The target was a sugar-non-specific nuclease inhibitor NuiA-like protein from Polyangiaceae, or possibly one domain of it. The site comprised a helix near the N-terminus, together with neighbouring strands and loops.

Target sequence: MLGQKLEPLMQSIEEAAAGLLFPSESDFPIEAYRFGPEEPSPEVLVHARGLPLDTPVEQTTVASFFEGVVEGDDDTAGRFRALVDLLERELSDLRVYRVGKVDIEAFVLGRHPSGVWLGVTTKLVET

The binder was an antibody Fv, with the starting sequence: VH: EVQLVQSGAEVKKPGESLKISCKGSGYDFDDNGIGWVRQMPGKGLEWMGLIYLADSDTEYSPSFQGQVTISADKSITTAYLQWSSLKASDTAMYYCARPDKEAETAYGSWGQGTLVTVSS VL: DIVMTQTPLSSPVTLGQPASISCRSSQSLQGVLGYNYLSWLQQRPGQPPRLLIYEASNRYSGVPDRFSGSGAGTDFTLKISRVEAEDVGVYYCMQDMYDTDTFGGGTKVEIK

Computed backbone of the complex, before any changes:
Amino acid sequence: MLGQKLEPLMQSIEEAAAGLLFPSESDFPIEAYRFGPEEPSPEVLVHARGLPLDTPVEQTTVASFFEGVVEGDDDTAGRFRALVDLLERELSDLRVYRVGKVDIEAFVLGRHPSGVWLGVTTKLVET
Amino acid sequence: EVQLVQSGAEVKKPGESLKISCKGSGYDFDDNGIGWVRQMPGKGLEWMGLIYLADSDTEYSPSFQGQVTISADKSITTAYLQWSSLKASDTAMYYCARPDKEAETAYGSWGQGTLVTVSS
Amino acid sequence: DIVMTQTPLSSPVTLGQPASISCRSSQSLQGVLGYNYLSWLQQRPGQPPRLLIYEASNRYSGVPDRFSGSGAGTDFTLKISRVEAEDVGVYYCMQDMYDTDTFGGGTKVEIK
């Protein structure tokens, strides 16, 4: 039971993501992330990260972003499924933003009932 | 600008029911929770509970669980605090409060208060 | 059942002098990402509470810069650098990290 408070959910996300690496050309940790009360958008994210205004931002779905990691019978796939399940169960209006090219920051964000946006972040390398 | 406007003062007798209201207004009114706070005469603040307007999910302080009912009507952006049978010890000022975008989870907006007096 | 303990209970202060209010929690208010779920409220006589500080140290918009908050974990402080007549009232700390919110007992600030 997670209740409606923000911090218990943040703790559950941190635990679910602990030790997971998101695969790309370089593997990076998946980390709990608190965005804040403002609705995310490409413009807001670029500003928040201190990046040039013309930084590419791609929006995709949670299903698409995690597709390659949630399949299979191994423990790692099971942990990815549990993480996605937690995010989808506890957050509304989930979105995935991929910020940048080659060195990409990925943000998986949804809205908590408190009105705060949160989820996970990771990094990708794609050439 | 977000405002919380509470219903007017009440004078009641023990055993009567009462429902007081907290109406939110402003373009930024959203699904954030509405909390209720009691302040007995000359005393400090006591958190009673909170309701999220999006799904009407509620949390109660253990001290108030079963003693009051917190509810909401999202269509008119209004939260309610309700007693089925008032006691003299319910005499207090009752505030509603909510987070706003700057304060995140802290109570940035407060209603003006509703004084409830319960006496024979 | 988080207990919030404020000291002092009463703080008479000479106009223009500083005031310092302590709040201690029975459990840590620092979350896994380092945020502290601690706020400070002011209640002037006859008025509803008003937010001064959120997340331990962030001054809410419209609050004068003579108010500052500090601390982390279980130990927090509100300071008023130069008390003015309008600062008379009761100050509360509040936590919102756990399933229930909890207020401190309050500190009355008054001019002597």
């Amino acid at each position: 039971m997670l209740g409606q408070k923000l911090e218990p959910l943040m703790q559950s996300i941190e635990e679910a993501a602990a030790g997971l690496l998101f695969p790309s050309e370089s593997d990076f940790p998946i980390e709990a992330y608190r965005f804040g009360p403002e609705e995310p958008s490409p413009e807001v994210l670029v500003h928040a990260r201190g990046l040039p205004l013309d930084t590419p931002v791609e929006q995709t779905t949670v299903a698409s972003f995690f597709e390659g990691v949630v399949e299979g019978d191994d423990d790692t796939a099971g942990r990815f499924r549990a993480l996605v399940d937690l995010l989808e169960r506890e957050l509304s209006d989930l979105r995935v933003y991929r910020v940048g090219k080659v060195d990409i920051e990925a943000f998986v964000l949804g809205r908590h009932p408190s009105g705060v946006w949160l989820g996970v972040t990771t990094k990708l390398v794609e050439t | 600008e977000v405002q919380l406007v509470q219903s007017g003062a009440e004078v009641k007798k023990p055993g009567e029911s009462l429902k007081i209201s907290c109406k939110g207004s402003g373009y930024d009114f959203d699904d954030n929770g509405i909390g209720w706070v009691r302040q007995m005469p000359g005393k400090g603040l006591e958190w009673m509970g909170l309701i999220y307007l999006a799904d009407s999910d509620t949390e109660y302080s253990p001290s108030f669980q079963g003693q009051v009912t917190i509810s909401a009507d999202k269509s008119i952006t209004t939260a309610y605090l309700q007693w089925s049978s008032l006691k003299a010890s319910d005499t207090a000022m009752y505030y509603c409060a909510r987070p706003d975008k700057e304060a995140e989870t802290a109570y940035g907006s407060w209603g003006q208060g509703t004084l409830v007096t319960v006496s024979s | 059942d988080i207990v919030m303990t404020q000291t002092p209970l009463s703080s008479p202060v000479t106009l223009g002098q500083p005031a310092s209010i302590s709040c201690r929690s029975s459990q840590s208010l620092q979350g896994v990402l380092g945020y502290n779920y601690l706020s400070w409220l002011q209640q002037r006589p006859g008025q509803p509470p008003r937010l001064l500080i959120y997340e331990a140290s962030n001054r809410y918009s419209g609050v004068p810069d003579r108010f500052s908050g500090s601390g982390a974990g279980t130990d927090f402080t509100l300071k008023i650098s130069r008390v003015e007549a309008e600062d008379v009232g009761v100050y509360y700390c509040m936590q919102d990290m756990y399933d229930t919110d909890t207020f401190g007992g309050g500190t009355k600030v008054e001019i002597k």

Binder residues are marked HC (heavy chain) or LC (light chain), and unmarked residues belong to the target. Numbering is sequential along each chain and follows no antibody convention. All structures and outcomes were computed, with nothing measured at the bench.

In the starting model, the first and third LC loops met the target helix around E7, and the second HC loop lay against Q4 and P113. Salt bridges joined HC D31 to R111, LC D101 to K5, and both HC E104 and LC E55 to R34. Each trial was compared with the incumbent, the best design up to that point.

Trial 1 made the change LC Y98F, at a tyrosine that only grazed K5. The variant ranked about level with the starting design, which stayed. Phenylalanine was just as marginal to K5, while HC K101 gained contact with P37. The hydroxyl appeared to contribute little.

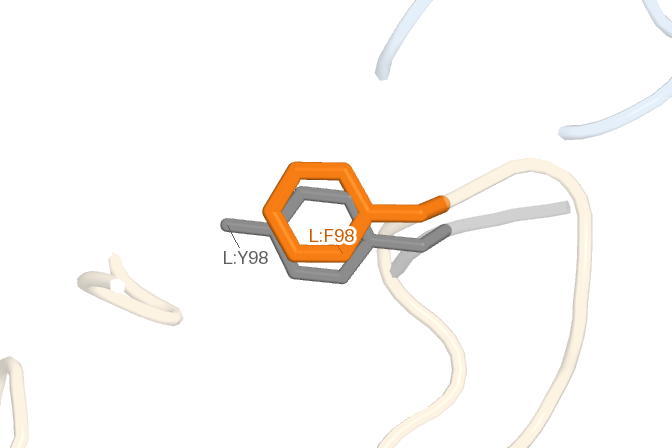
LC Y98F, with the old side chain gray and the new one orange; target residues, blue in close-ups, are too distant to be drawn here. These views use one predicted model apiece and draw its polar contacts as dashes; only those that persist from model to model count as bonds in the text.

In trial 2, LC G31Y replaced a glycine in faint contact with E7. The design ranked far lower, and no reliable placement on the target emerged. Contacts therefore could not explain the result, but the position may lack room for a side chain or need a backbone shape that glycine adopts most easily.

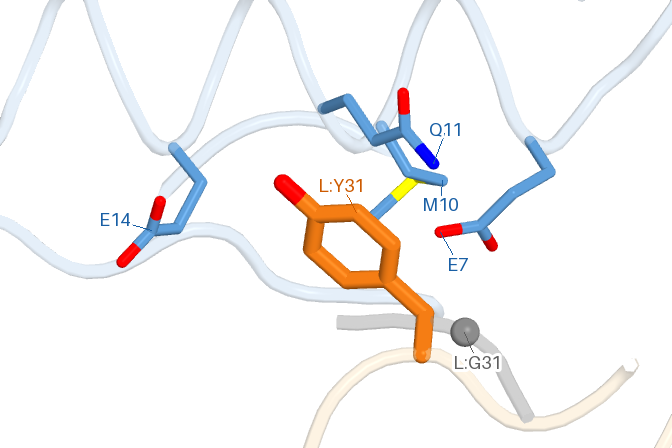
LC G31Y laid onto the incumbent's pose, with target E7, M10, Q11 and E14.

Trial 3 introduced HC E104A, where glutamate had formed a salt bridge with R34 and rested against P37. This ranked higher and became the incumbent. Alanine only brushed R34 and V116, HC K101 came against P37, and HC Y52 lost its packing and backbone hydrogen bond with Q4. Since LC E55 also paired with R34, the glutamate may have cost more to strip of water than its bridge returned.

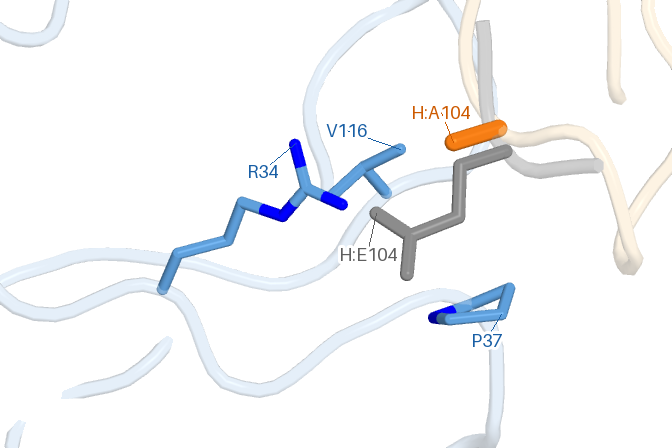
HC E104A with target R34, P37 and V116.

The lysine now lying against P37 was changed in trial 4, HC K101I. The result ranked lower than the incumbent. Isoleucine still met P37, so the contacts offered no explanation. Its branched shape may have suited the loop less well, or the positive charge may have been useful against an acidic target.

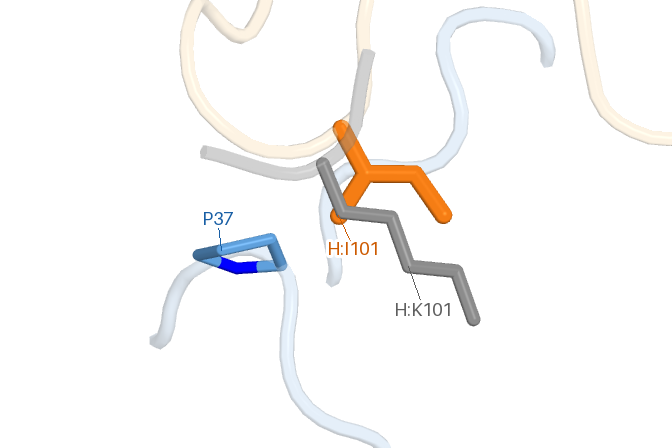
HC K101I with target P37.

Trial 5 tested LC E55Q, at the glutamate still bridged to R34. It ranked lower. Glutamine scarcely reached the arginine, and LC L33 lost contact with A32. Because the two side chains are nearly the same size, the charge was probably what mattered.

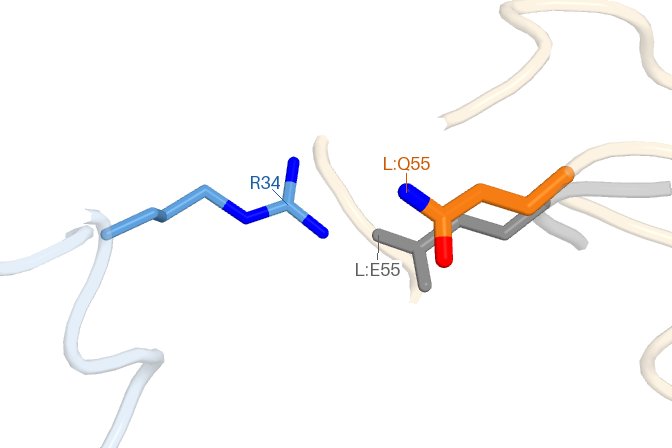
LC E55Q with target R34.

In trial 6, LC Y37W enlarged a tyrosine that sat against L6 and E7 and hydrogen-bonded to E7. The ranking fell. Tryptophan kept these interactions and also reached M10, but HC K101 lost contact with P37. The larger ring may have disturbed the surrounding fit by more than its added contact was worth.

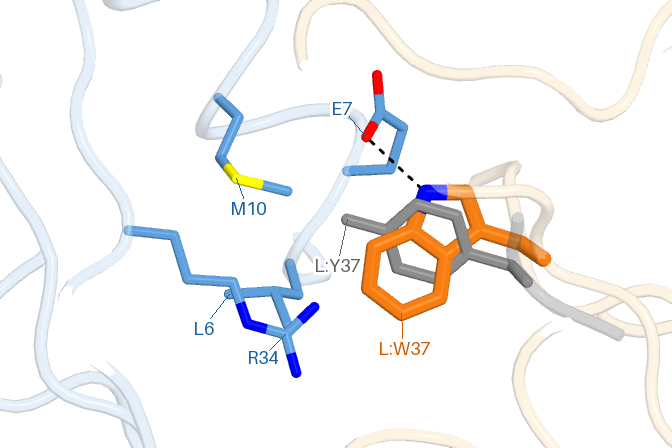
LC Y37W with target L6, E7, M10 and R34.

Trial 7 made HC D55V, at an aspartate on the fringe of P113. The ranking was essentially unchanged, and the incumbent was retained. Valine found no consistent partner on the target, although HC D31 gained packing against R111. Either side chain seemed tolerable at this peripheral position.

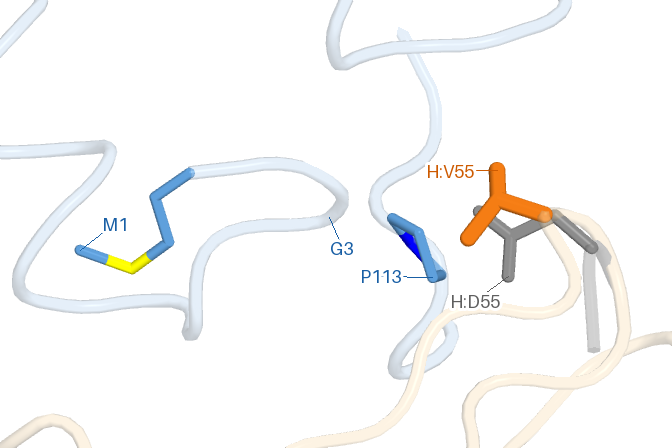
HC D55V with target M1, G3 and P113.

Trial 8 returned to the glycine beside E7 with LC G31N. This variant ranked far lower and could not be placed on the target with confidence. A modest polar side chain had thus fared like a large aromatic one, suggesting a need for glycine's minimal size or backbone freedom.

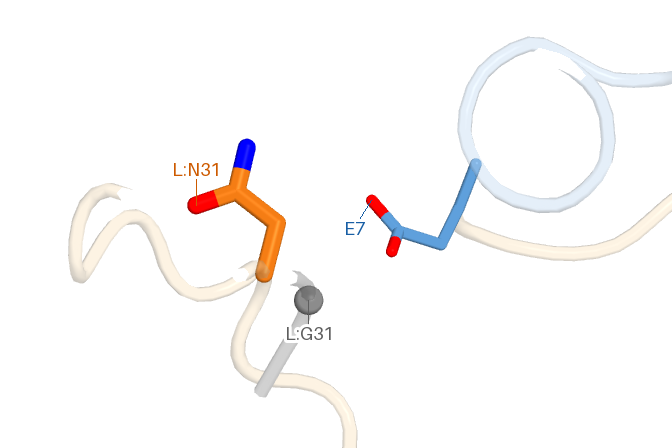
LC G31N laid onto the incumbent's pose, with target E7.

The change in trial 9 was HC Y52H, at a ring that lay against G3, H112, P113 and S114. Histidine ranked lower. It held no stable target contact, and packing was also lost between HC D57 and G3 and between HC K101 and P37. The smaller, more polar ring probably could not span the gap between the target's N-terminal segment and the P113 loop.

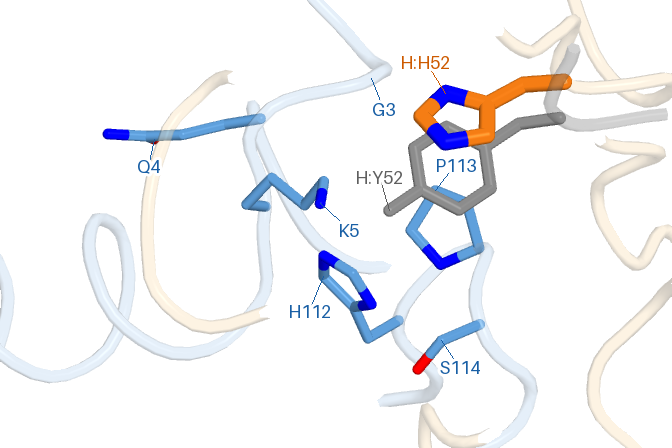
HC Y52H with target G3, Q4, K5, H112, P113 and S114.

Trial 10 applied LC L33N to a leucine that touched M10, A32, Y33 and R34. The design ranked higher, and the change was carried forward alongside HC E104A. Asparagine stayed against Y33 and hydrogen-bonded to the backbone of A32 and R34, while LC Y37 gained a hydrogen bond to R34. An amide can both donate and accept hydrogen bonds, which likely suited the exposed backbone of this strand better than a hydrocarbon did.

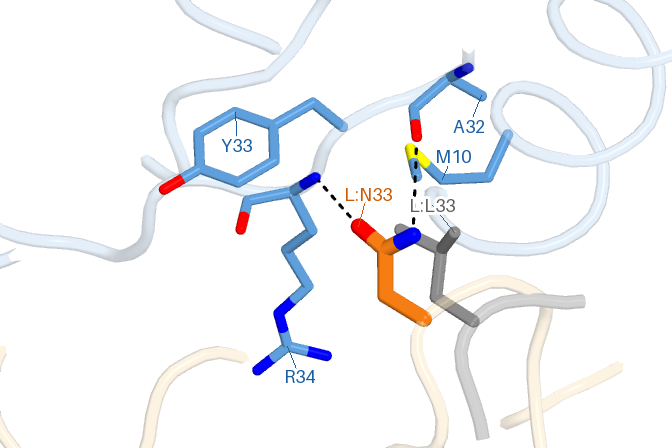
LC L33N with target M10, A32, Y33 and R34.

In trial 11, HC L50D put an acid in place of a leucine resting against K5. A lower ranking followed. Aspartate formed a salt bridge with K5, but the binder shifted, LC D101 lost its own bridge to that lysine, and HC Y52 came away from H112 and S114. The new pair apparently displaced an existing one at the expense of nearby packing.

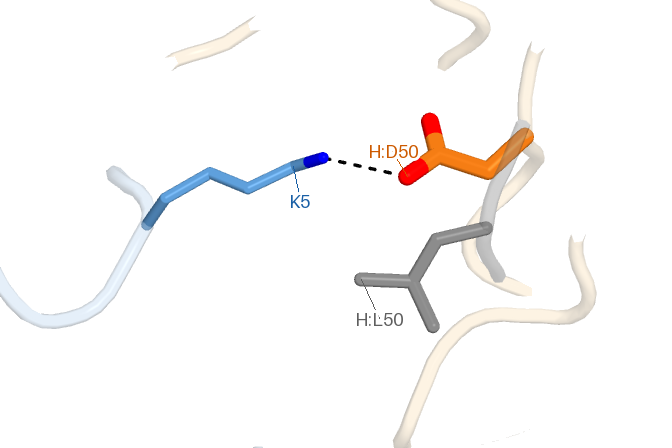
HC L50D with target K5.

Trial 12 examined LC M97G, at a methionine that lay against E7. It ranked far lower. Glycine made a backbone-to-backbone hydrogen bond with E7, and LC Y98 gained contact with the same residue. These presumably could not make up for the lost side chain, whose removal may have left a cavity or loosened the loop.

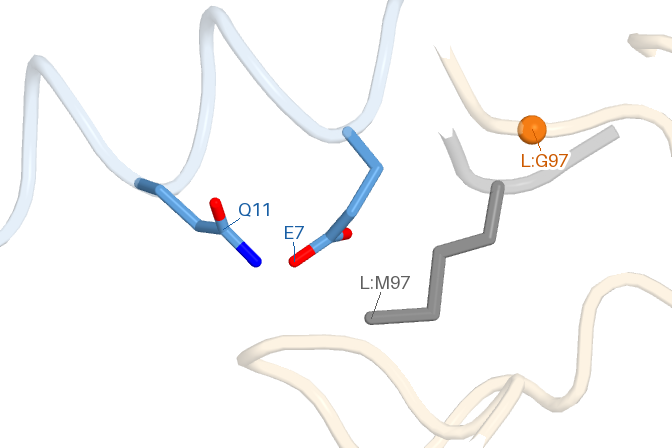
LC M97G with target E7 and Q11.

Trial 13 introduced HC D31Y, where aspartate had packed against R111 and formed a salt bridge with it. The variant ranked below the incumbent. Tyrosine lay against R111 and P113 and hydrogen-bonded to S92, but offered no opposite charge. A small acidic residue seemed to fit better beside this arginine than a bulky neutral one.

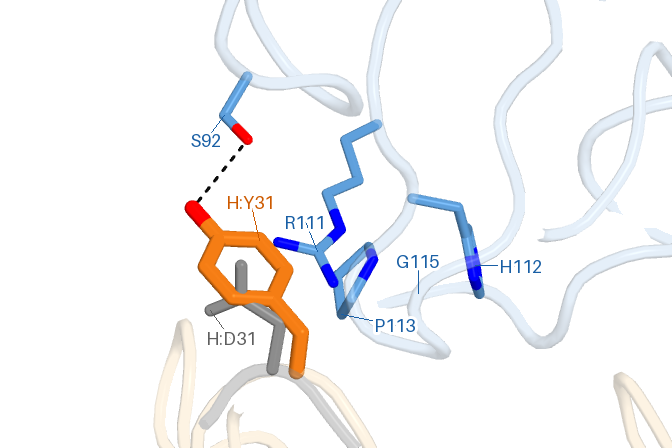
HC D31Y with target S92, R111, H112, P113 and G115.

In trial 14, HC D57Y replaced an aspartate that touched L2 and G3 and hydrogen-bonded to the G3 backbone. The change ranked higher and was kept. Tyrosine settled against G3 and Q4 without that hydrogen bond, and HC D31 lost its salt bridge to R111. A broad ring may have covered the exposed backbone around the glycine well enough to outweigh both losses.

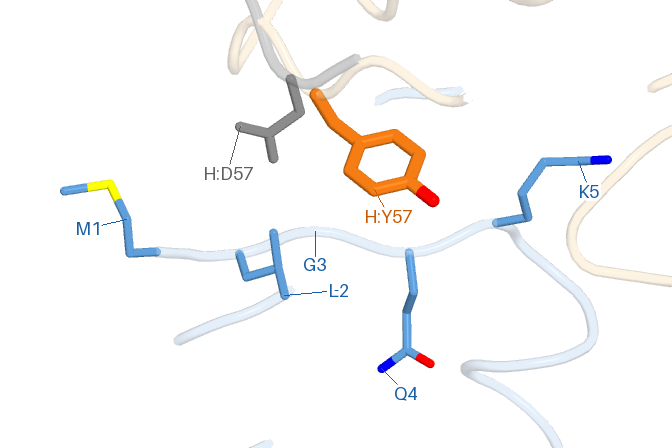
HC D57Y with target M1, L2, G3, Q4 and K5.

The best design overall combined HC E104A, LC L33N and HC D57Y. It ranked far higher than the start, and its interface was predicted with confidence.

Final sequence: VH: EVQLVQSGAEVKKPGESLKISCKGSGYDFDDNGIGWVRQMPGKGLEWMGLIYLADSYTEYSPSFQGQVTISADKSITTAYLQWSSLKASDTAMYYCARPDKEAATAYGSWGQGTLVTVSS VL: DIVMTQTPLSSPVTLGQPASISCRSSQSLQGVNGYNYLSWLQQRPGQPPRLLIYEASNRYSGVPDRFSGSGAGTDFTLKISRVEAEDVGVYYCMQDMYDTDTFGGGTKVEIK

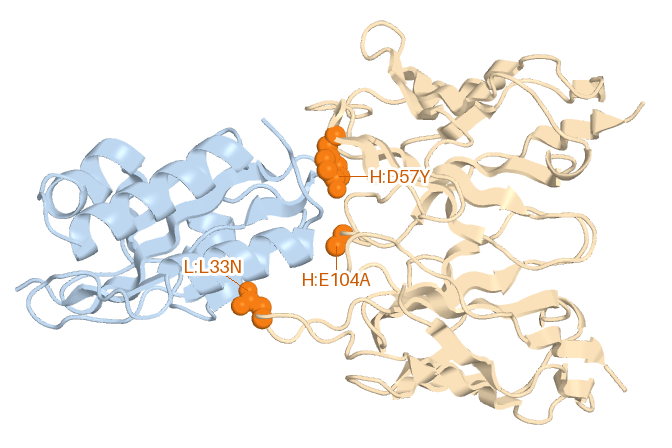
The whole final complex, with the target pale blue, the binder pale orange and the side chains that differ from the start shown as orange spheres.

Taken together, the predictions favored a close fit around E7 on the target helix. This came from glycine at LC 31, a backbone hydrogen bond from LC V32, tyrosine at LC 37 and the methionine side chain at LC 97. Along the adjacent strand, they favored an amide at LC 33 to pair with the backbone and an acid at LC 55 for R34, with a small neutral residue at HC 104. Tyrosines were preferred at HC 52 and HC 57, covering the P113 loop and the N-terminal segment. K5 was better served by leucine at HC 50, with LC D101 as its charged partner. Aspartate was preferred to tyrosine at HC 31, although in the final model it met R111 through a backbone hydrogen bond instead of a salt bridge. LC 98 and HC 55 tolerated the changes tried.

The predictions argued against adding a side chain at LC 31, removing the one at LC 97, enlarging LC Y37, shrinking HC Y52, neutralizing LC E55 or replacing HC K101 with isoleucine. They also disfavored an extra acid beside K5 or R34, each of which already had a partner. A new hydrogen bond or salt bridge did not by itself improve predicted binding, and had to be weighed against the packing and pairing it displaced.